# Shaping a nanobody against shikimate kinase

An arginine on one helix of *Corynebacterium* shikimate kinase meets its nanobody partner in two ways: the charged tip pairs with aspartates, while a tryptophan rests against the residue. Around it lie further arginines, some acidic residues and patches of hydrophobic surface.

The target sequence: MSYQSLIYLVGPPGAGKTTIGRRLASALSTTFIDTDERLAHSFGMPCGEIIRTRGLAEFRQAEAEVIRNTLAETGIVSLGGGAVETPAVRDMLREHTVVWLDVSPAEGVRRTSGDTNRPLLAADDPLARYIALRESRTPLYSDLCDMRVRTDQCSPQQAVAKILNWCEDHPDTHPPTTNPEALEHGETVF

The starting nanobody: EVQLVESGGGTVQPGGSLRLSCEVSGTIFDSFYLGWDRQAPGKQRELVATILHDGRTVYADSVKGRFAISRDKDKNTVYLEMNNLKPEDTAVYYCDVWNPYSPFPLRAESWGQGTQVTVSS

Folding the sequences together gives this model.
């Protein structure tokens, strides 16, 4: 059975990138890579704090570098929700399998309303902020993705099955030719 | 520390126009999403407009086509151009910053003091 070497997961917060990504990695006997986790470990602080202390430009440069390094790896790679805002990131992903995990705004708010020691202010509008975030990024996810999975419309197992079935129907690679003369004439044969 | 200073509020007649300004101190101008919220008497605060660092904008349905958010990086200032104002636009308007890349992306990081906009009939 064909196995894709890299699968990128994109989507808004609460879409299930970690849950689906870990399950998919297990099903394919490969690694799960969370790029936000790598960024946090590299800087010794959470991603939001990196932005606060170092600025967005430095964060975006580091984010793109982390993603660029994954191009030489194998696995299921979860991207931060805003990574697709960077043109260089979109360019890197165009040649790879991209799965857009999506969720309704109401469900996304519910999934991301985890407990913290800093409760929402009475004046916050979490649904409106989620919609704004999602609206700003949805065209980017749509333009990049090879498939979309609504994780609020199926179980995690069903989501994984849909991705695996897609991968079987669309093999990520055709083996490149081993004929050196074809390569020397500038033809790429997969 | 984050400092947000709003100005430009006032009283206008229906159909009038106002431009709100928000000066953003420190390094946060290029670090976060910038926006405007409003709170009408007896209502909860609502998001009005947001501008992303790459210039893309998002608006509440109630203000689309009438309001325009913009920024001037040289002045560290965010603007809200409000046209064709209606009585229902009467509210205190707040400049805010938020970090949608944090683990808690649905929360404003900071708010200004607010500026009153009154549309009198």
């Amino acid at each position: 059975m064909s196995y894709q070497s890299l699968i990128y997961l994109v989507g808004p917060p609460g879409a299930g990138k970690t849950t689906i990504g870990r399950r998919l990695a297990s099903a394919l006997s490969t690694t799960f890579i969370d790029t936000d986790e790598r960024l946090a470990h590299s800087f010794g602080m959470p991603c939001g704090e990196i932005i606060r202390t170092r600025g967005l430009a430095e964060f975006r440069q580091a984010e793109a570098e982390v993603i660029r390094n994954t191009l030489a790896e194998t696995g299921i790679v979860s991207l931060g929700g805003g990574a697709v805002e960077t043109p260089a990131v979109r360019d890197m992903l165009r040649e790879h399998t991209v799965v857009w995990l999506d969720v309704s705004p109401a469900e996304g708010v519910r999934r991301t309303s985890g407990d913290t020691n800093r409760p929402l202010l009475a004046a916050d509008d979490p649904l409106a902020r989620y919609i704004a975030l999602r609206e700003s990024r949805t065209p980017l996810y749509s333009d990049l993705c090879d498939m979309r999975v609504r994780t609020d419309q199926c179980s995690p197992q069903q989501a994984v099955a849909k991705i695996l079935n897609w991968c079987e129907d669309h093999p990520d690679t055709h083996p490149p030719t081993t004929n050196p003369e074809a390569l020397e004439h500038g033809e790429t044969v997969f | 520390e984050v400092q947000l200073v709003e100005s430009g509020g006032g009283t206008v007649q229906p159909g009038g126009s106002l431009r709100l300004s928000c000066e953003v101190s420190g390094t946060i101008f290029d670090s976060f999403y910038l926006g405007w919220d409003r709170q009408a008497p007896g209502k909860q605060r609502e998001l009005v407009a947001t501008i992303l660092h790459d210039g893309r904008t998002v608006y509440a349905d109630s203000v689309k086509g009438r309001f325009a958010i913009s920024r001037d990086k040289d002045k560290n200032t965010v603007y809200l151009e409000m046209n064709n104002l209606k009585p229902e636009d009467t509210a205190v308007y707040y400049c805010d910053v938020w970090n949608p890349y944090s683990p808690f992306p649905l929360r404003a990081e900071s708010w200004g003091q607010g500026t009153q906009v009154t549309v009198s009939s």

That arginine is the target's Arg129. Numbering runs sequentially along each chain, not by an antibody scheme. All structures and binding effects here are computed predictions, not experimental findings. Each design is built on, and compared with, the best design so far.

## Ser31 to Ile and Arg107 to His

The binder's Ser31, in CDR1, grazes the target's Ile51, Gly55 and Leu56. Arg107, in CDR3, touches the target's Leu120 and hydrogen-bonds to the backbone of Arg118, close to its like charge.

The pair is predicted to be neutral and is not kept. Ile31 settles against Ile51 and Gly55, while His107 only skims the target. Relief from repulsion may be offset by the lost hydrogen bond.

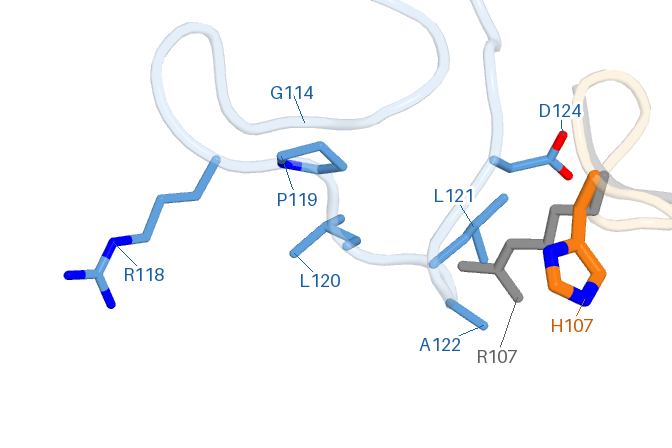
Arg107 to His near the target's Arg118, Leu120 and Asp124, with the old side chain gray, the new one orange and target residues blue. Here and below, any dashes link polar atoms that lie close in one sampled model; the text counts only contacts that most of the models share.

## Tyr101 to Phe and Leu106 to Met

In CDR3, Tyr101 lies against the target's Ile51, and Leu106 against its Val109, Pro126 and Tyr130.

This design comes out behind in the prediction, with no reliable binding arrangement. Losing a hydroxyl or trading a branched side chain for a flexible one could be responsible.

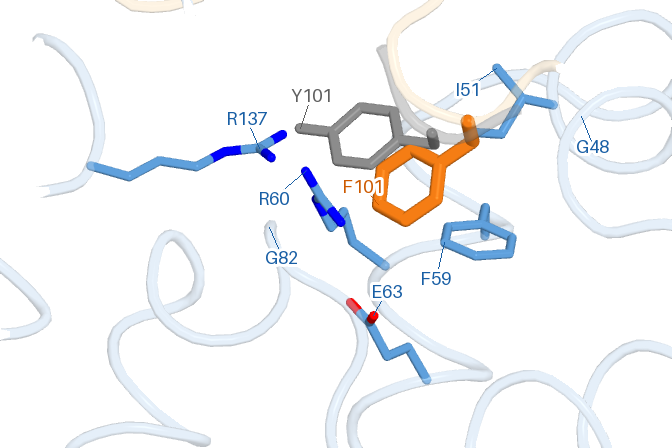
Tyr101 to Phe, with the target's Ile51, Arg60 and Arg137.

## Asp96 to Asn

Asp96, in CDR3, forms a salt bridge with the target's Arg129. Asparagine has a similar shape but no charge.

The substitution is predicted to be beneficial, giving a new best design so far. Asn96 hardly contacts Arg129, while the binder's Ser31 gains a hydrogen bond to the backbone of the target's Leu56. The contacts offer no clear explanation. Perhaps, with the binder's Asp37 already pairing with Arg129, a second acid costs more to strip of water than it returns.

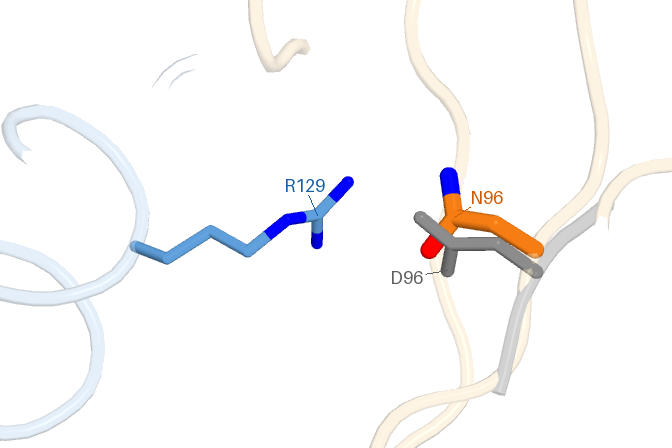
Asp96 to Asn beside the target's Arg129.

## Leu106 to Ile

The binder's Leu106 now rests on the target's Pro126, Arg129 and Tyr130.

The prediction is essentially unchanged, so leucine stays. Ile106 keeps Arg129 and Tyr130 but loses Pro126, suggesting that this patch accepts either branched hydrophobic shape.

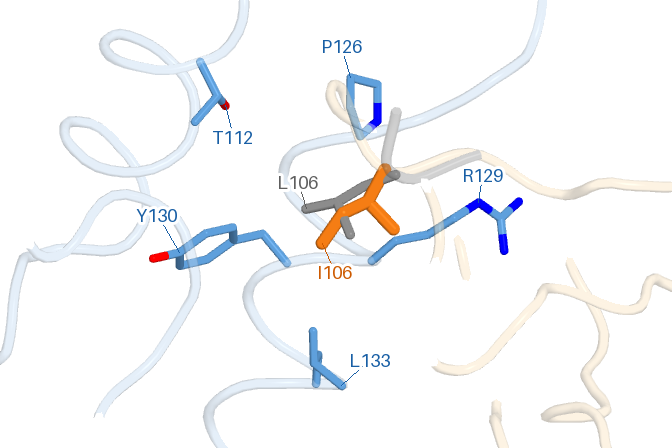
Leu106 to Ile among the target's Pro126, Arg129 and Tyr130.

## Pro100 to Ala and Ser102 to Arg

Pro100, in CDR3, sits against the target's Ile51 and Leu56, and its backbone hydrogen-bonds to Arg137. The nearby binder residue Ser102 has no consistent contact.

The pair underperforms badly in silico and yields no dependable complex. Alanine may loosen the loop, and arginine may be repelled by the target's arginines, but the two effects cannot be separated.

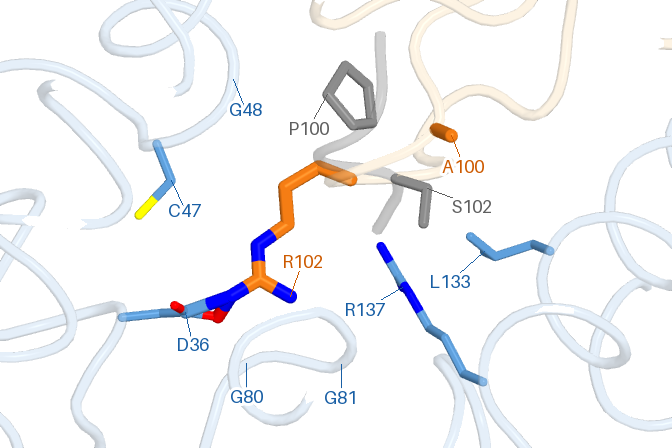
Pro100 to Ala and Ser102 to Arg, with the target's Asp36, Leu133 and Arg137.

## Leu52 to Arg and Asn99 to Tyr

The binder's Leu52, in CDR2, touches the target's Ser136. Asn99, in CDR3, hydrogen-bonds to the backbone of the target's Gly48.

Together the substitutions are predicted to be deleterious, despite plenty of new contacts. The binder's Arg52 forms a salt bridge with Glu85 and a hydrogen bond with Ser136, while Tyr99 meets the target's Ile51, Leu56 and Arg60. However, the binder's Arg56 loses its own bridge to Glu85, and its Asp37 ends up near the target's Asp124. The new arginine may simply displace an existing partner.

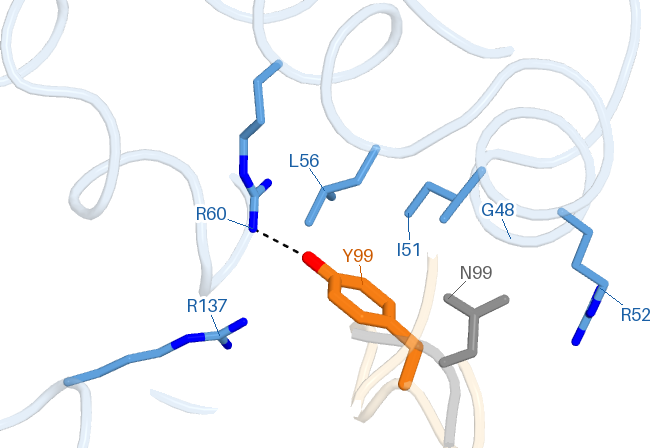
Asn99 to Tyr, with the target's Gly48, Ile51, Leu56 and Arg60.

## Pro100 to Thr

This time the binder's Pro100 changes alone, at its place beside the target's Ile51, Leu56 and Arg137.

Threonine comes out behind in the prediction. It only brushes Arg137, without the hydrophobic contacts or the backbone hydrogen bond. Proline's ring probably both fills this spot and holds the loop in shape.

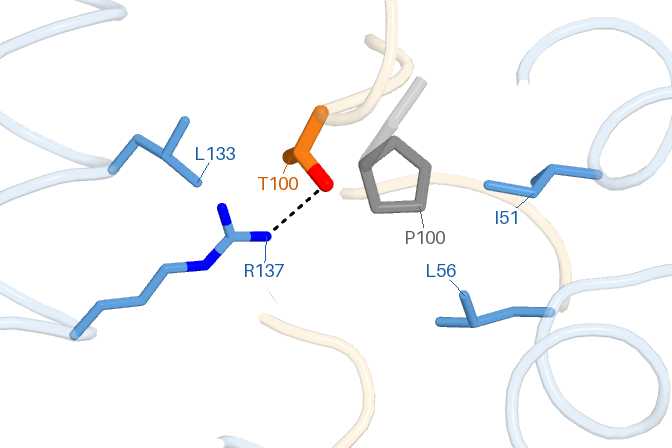
Pro100 to Thr near the target's Ile51, Leu56 and Arg137.

## Tyr101 to Lys

In the best design so far, the binder's Tyr101 hydrogen-bonds to the target's Asp36 and also contacts Cys47, Gly48 and Ile51.

Lysine is predicted to be strongly deleterious, and the model cannot place the nanobody with confidence. Although Asp36 might seem a natural partner, the target's Arg60 and Arg137 are also in this region and may repel a positive charge.

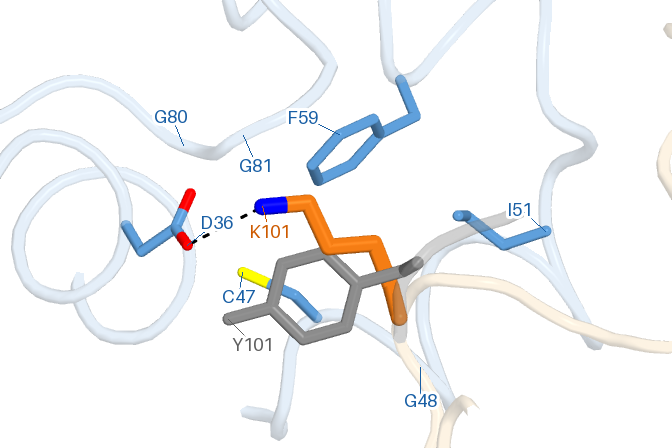
Tyr101 to Lys, with the target's Asp36, Cys47, Gly48 and Ile51.

## Ser31 to Ile and Asn96 to Asp

The binder's Ser31 now touches the target's Gly55 and Leu56, hydrogen-bonding to the latter's backbone. Asn96 is at the edge of contact with the target's Arg129.

This design falls far behind in the prediction, with no trustworthy docking. Restoring the aspartate undoes an earlier gain, and isoleucine cannot make serine's side-chain hydrogen bond. Still, both residues were present in the neutral first design, so the size of the drop is unexplained.

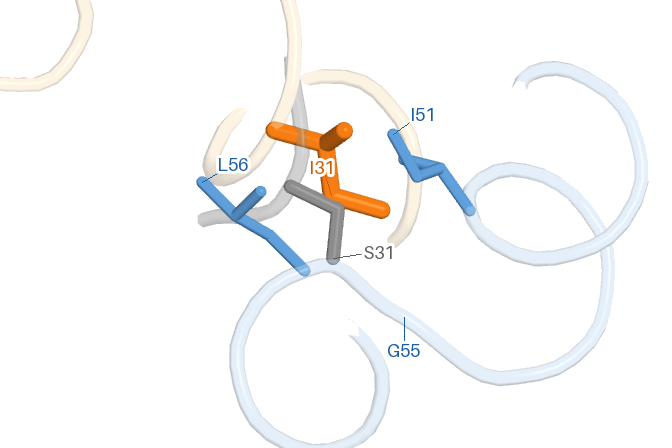
Ser31 to Ile beside the target's Ile51, Gly55 and Leu56.

## Pro100 to Arg

Here a long, positive side chain replaces the binder proline that contacts the target's Ile51, Leu56 and Arg137.

It underperforms severely in silico, leaving the binding mode uncertain. The likely cost is that of losing the ring, as with threonine, compounded by bulk and like charge near Arg137.

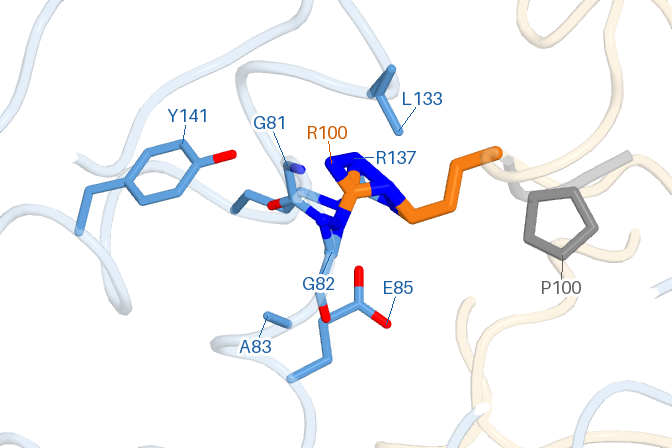
Pro100 to Arg, with the target's Glu85, Leu133 and Arg137.

## Ile28 to Leu

Ile28, in CDR1, makes only glancing contact with the target's Arg52, Arg54 and Gly55.

The swap is predicted to be neutral and is not carried forward. Leu28 just reaches the target's Arg52, so this position probably lies too far out for its branching to matter.

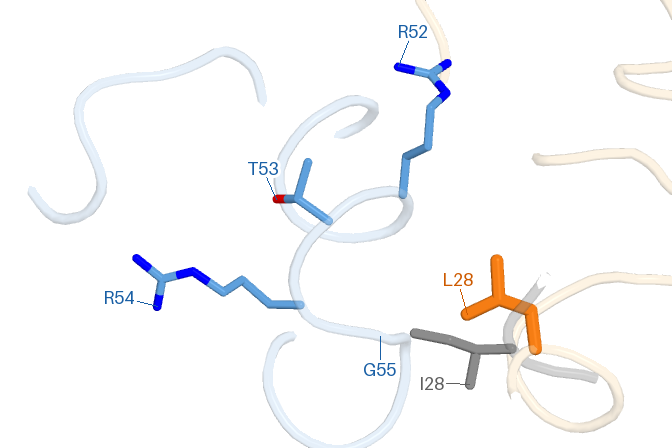
Ile28 to Leu near the target's Arg52, Arg54 and Gly55.

## Ser31 to Ile and Arg107 to Tyr

The binder's Ser31 contacts the target's Gly55 and Leu56. Arg107 leans on the target's Asp124, near the like-charged Arg118.

In silico, the design is level with the best so far, which stays in place. Ile31 meets the target's Ile51 and Gly55, and Tyr107 spreads over Leu121, Asp124 and Pro126. The added packing may be balanced by the loss of serine's hydrogen bond and by the binder's Asp37 approaching Asp124.

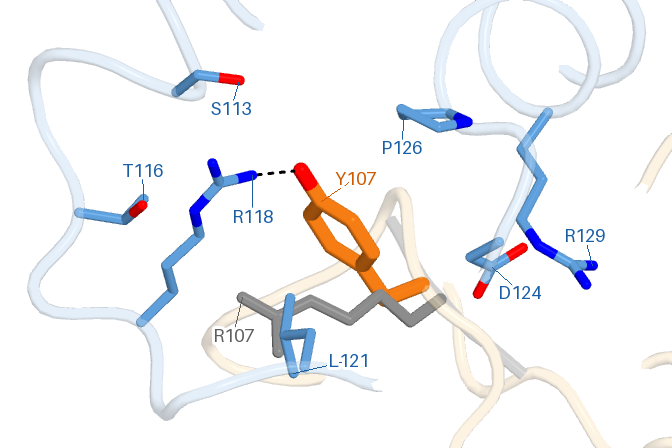
Arg107 to Tyr, with the target's Arg118, Leu121, Asp124 and Pro126.

## Glu109 to Tyr

Glu109, in CDR3, forms a salt bridge with the target's Arg52.

The prediction puts tyrosine far behind, and no convincing complex emerges. The charge pair may help position the loop, or the aromatic ring may not fit.

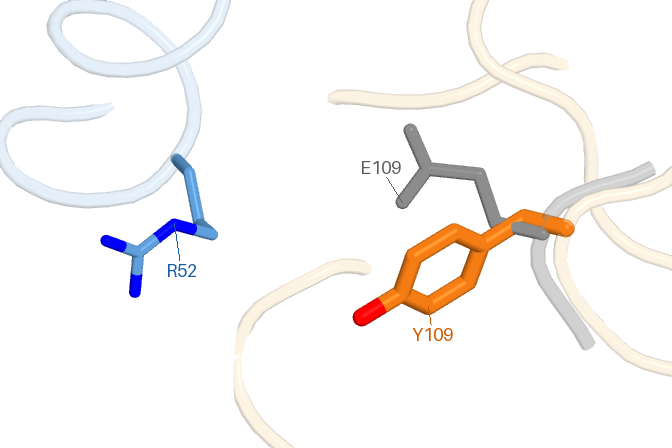
Glu109 to Tyr beside the target's Arg52.

## Tyr101 to Glu

An acid replaces the binder tyrosine that hydrogen-bonds to the target's Asp36 and touches Cys47, Gly48 and Ile51.

This design outperforms in silico and becomes the best so far. Glu101 keeps the Ile51 contact, forms salt bridges with the target's Arg60 and Arg137, and hydrogen-bonds to the backbone of Gly82. A positively charged pocket would explain both this gain and the heavy loss with lysine.

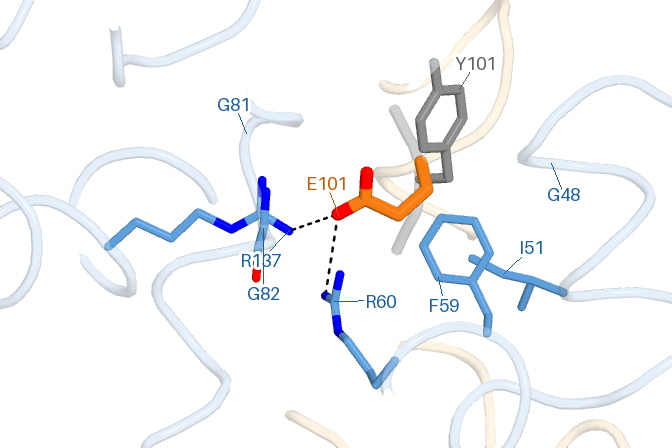
Tyr101 to Glu among the target's Ile51, Arg60, Gly82 and Arg137.

## Leu52 to Ala and Phe104 to Glu

The binder's Leu52 rests against the target's Ser136, while Phe104, in CDR3, has no lasting contact.

The pair comes out far ahead in the prediction and is kept. Ala52 scarcely reaches Ser136, and Glu104 lies against the target's Thr112 and Ser113. The nanobody also shifts: its Phe32 moves from the target's Ile51 to Leu56, and its Tyr33 trades a hydrogen bond with Arg137 for one with Ser136. Alanine may make room for this movement, and glutamate may suit the polar surface, but neither can be credited alone.

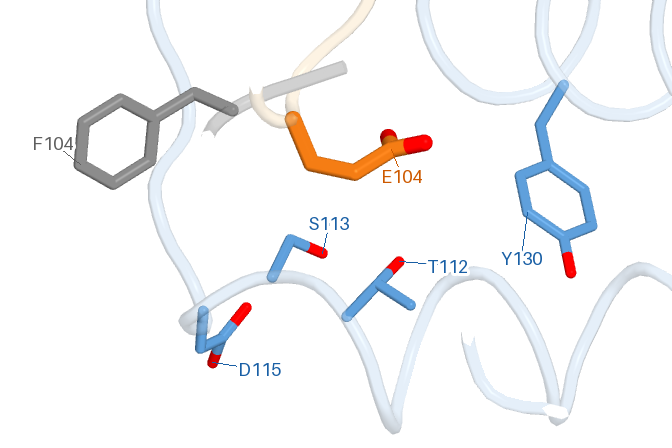
Phe104 to Glu, with the target's Thr112, Ser113 and Tyr130.

## The final design

The best design overall carries Leu52 to Ala, Asp96 to Asn, Tyr101 to Glu and Phe104 to Glu. It comes out far ahead of the start in the prediction, with a confidently modelled interface.

Its sequence: EVQLVESGGGTVQPGGSLRLSCEVSGTIFDSFYLGWDRQAPGKQRELVATIAHDGRTVYADSVKGRFAISRDKDKNTVYLEMNNLKPEDTAVYYCNVWNPESPEPLRAESWGQGTQVTVSS

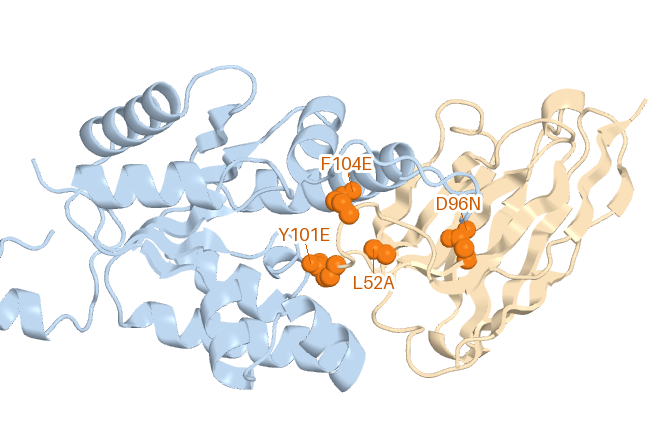
The final complex, with the target pale blue, the binder pale orange and the substituted side chains as orange spheres.

## What this target wants from a binder

The predictions favor carefully placed acids: Glu101 between the target's Arg60 and Arg137, and Asp37 against its Arg129, with neutral asparagine at binder position 96. They also favor retaining the binder's Glu109, although its salt bridge is absent from the final model. The target's Glu85 is met by the binder's Arg56 and Tyr33, which both hydrogen-bond to Ser136 as well.

Hydrophobic contacts complete the modelled interface. The binder's Pro100 and Phe32 cover the target's Leu56, while its Trp98 and Leu106 lie along Arg129 and Leu133. Isoleucine does about as well at binder position 106, and positions 28, 31 and 107 show some tolerance. Ala52 and Glu104 are favored as a pair.

The predictions argue against replacing Pro100, putting a positive charge at binder position 100 or 101, and, more tentatively, adding an arginine that competes for the target's Glu85.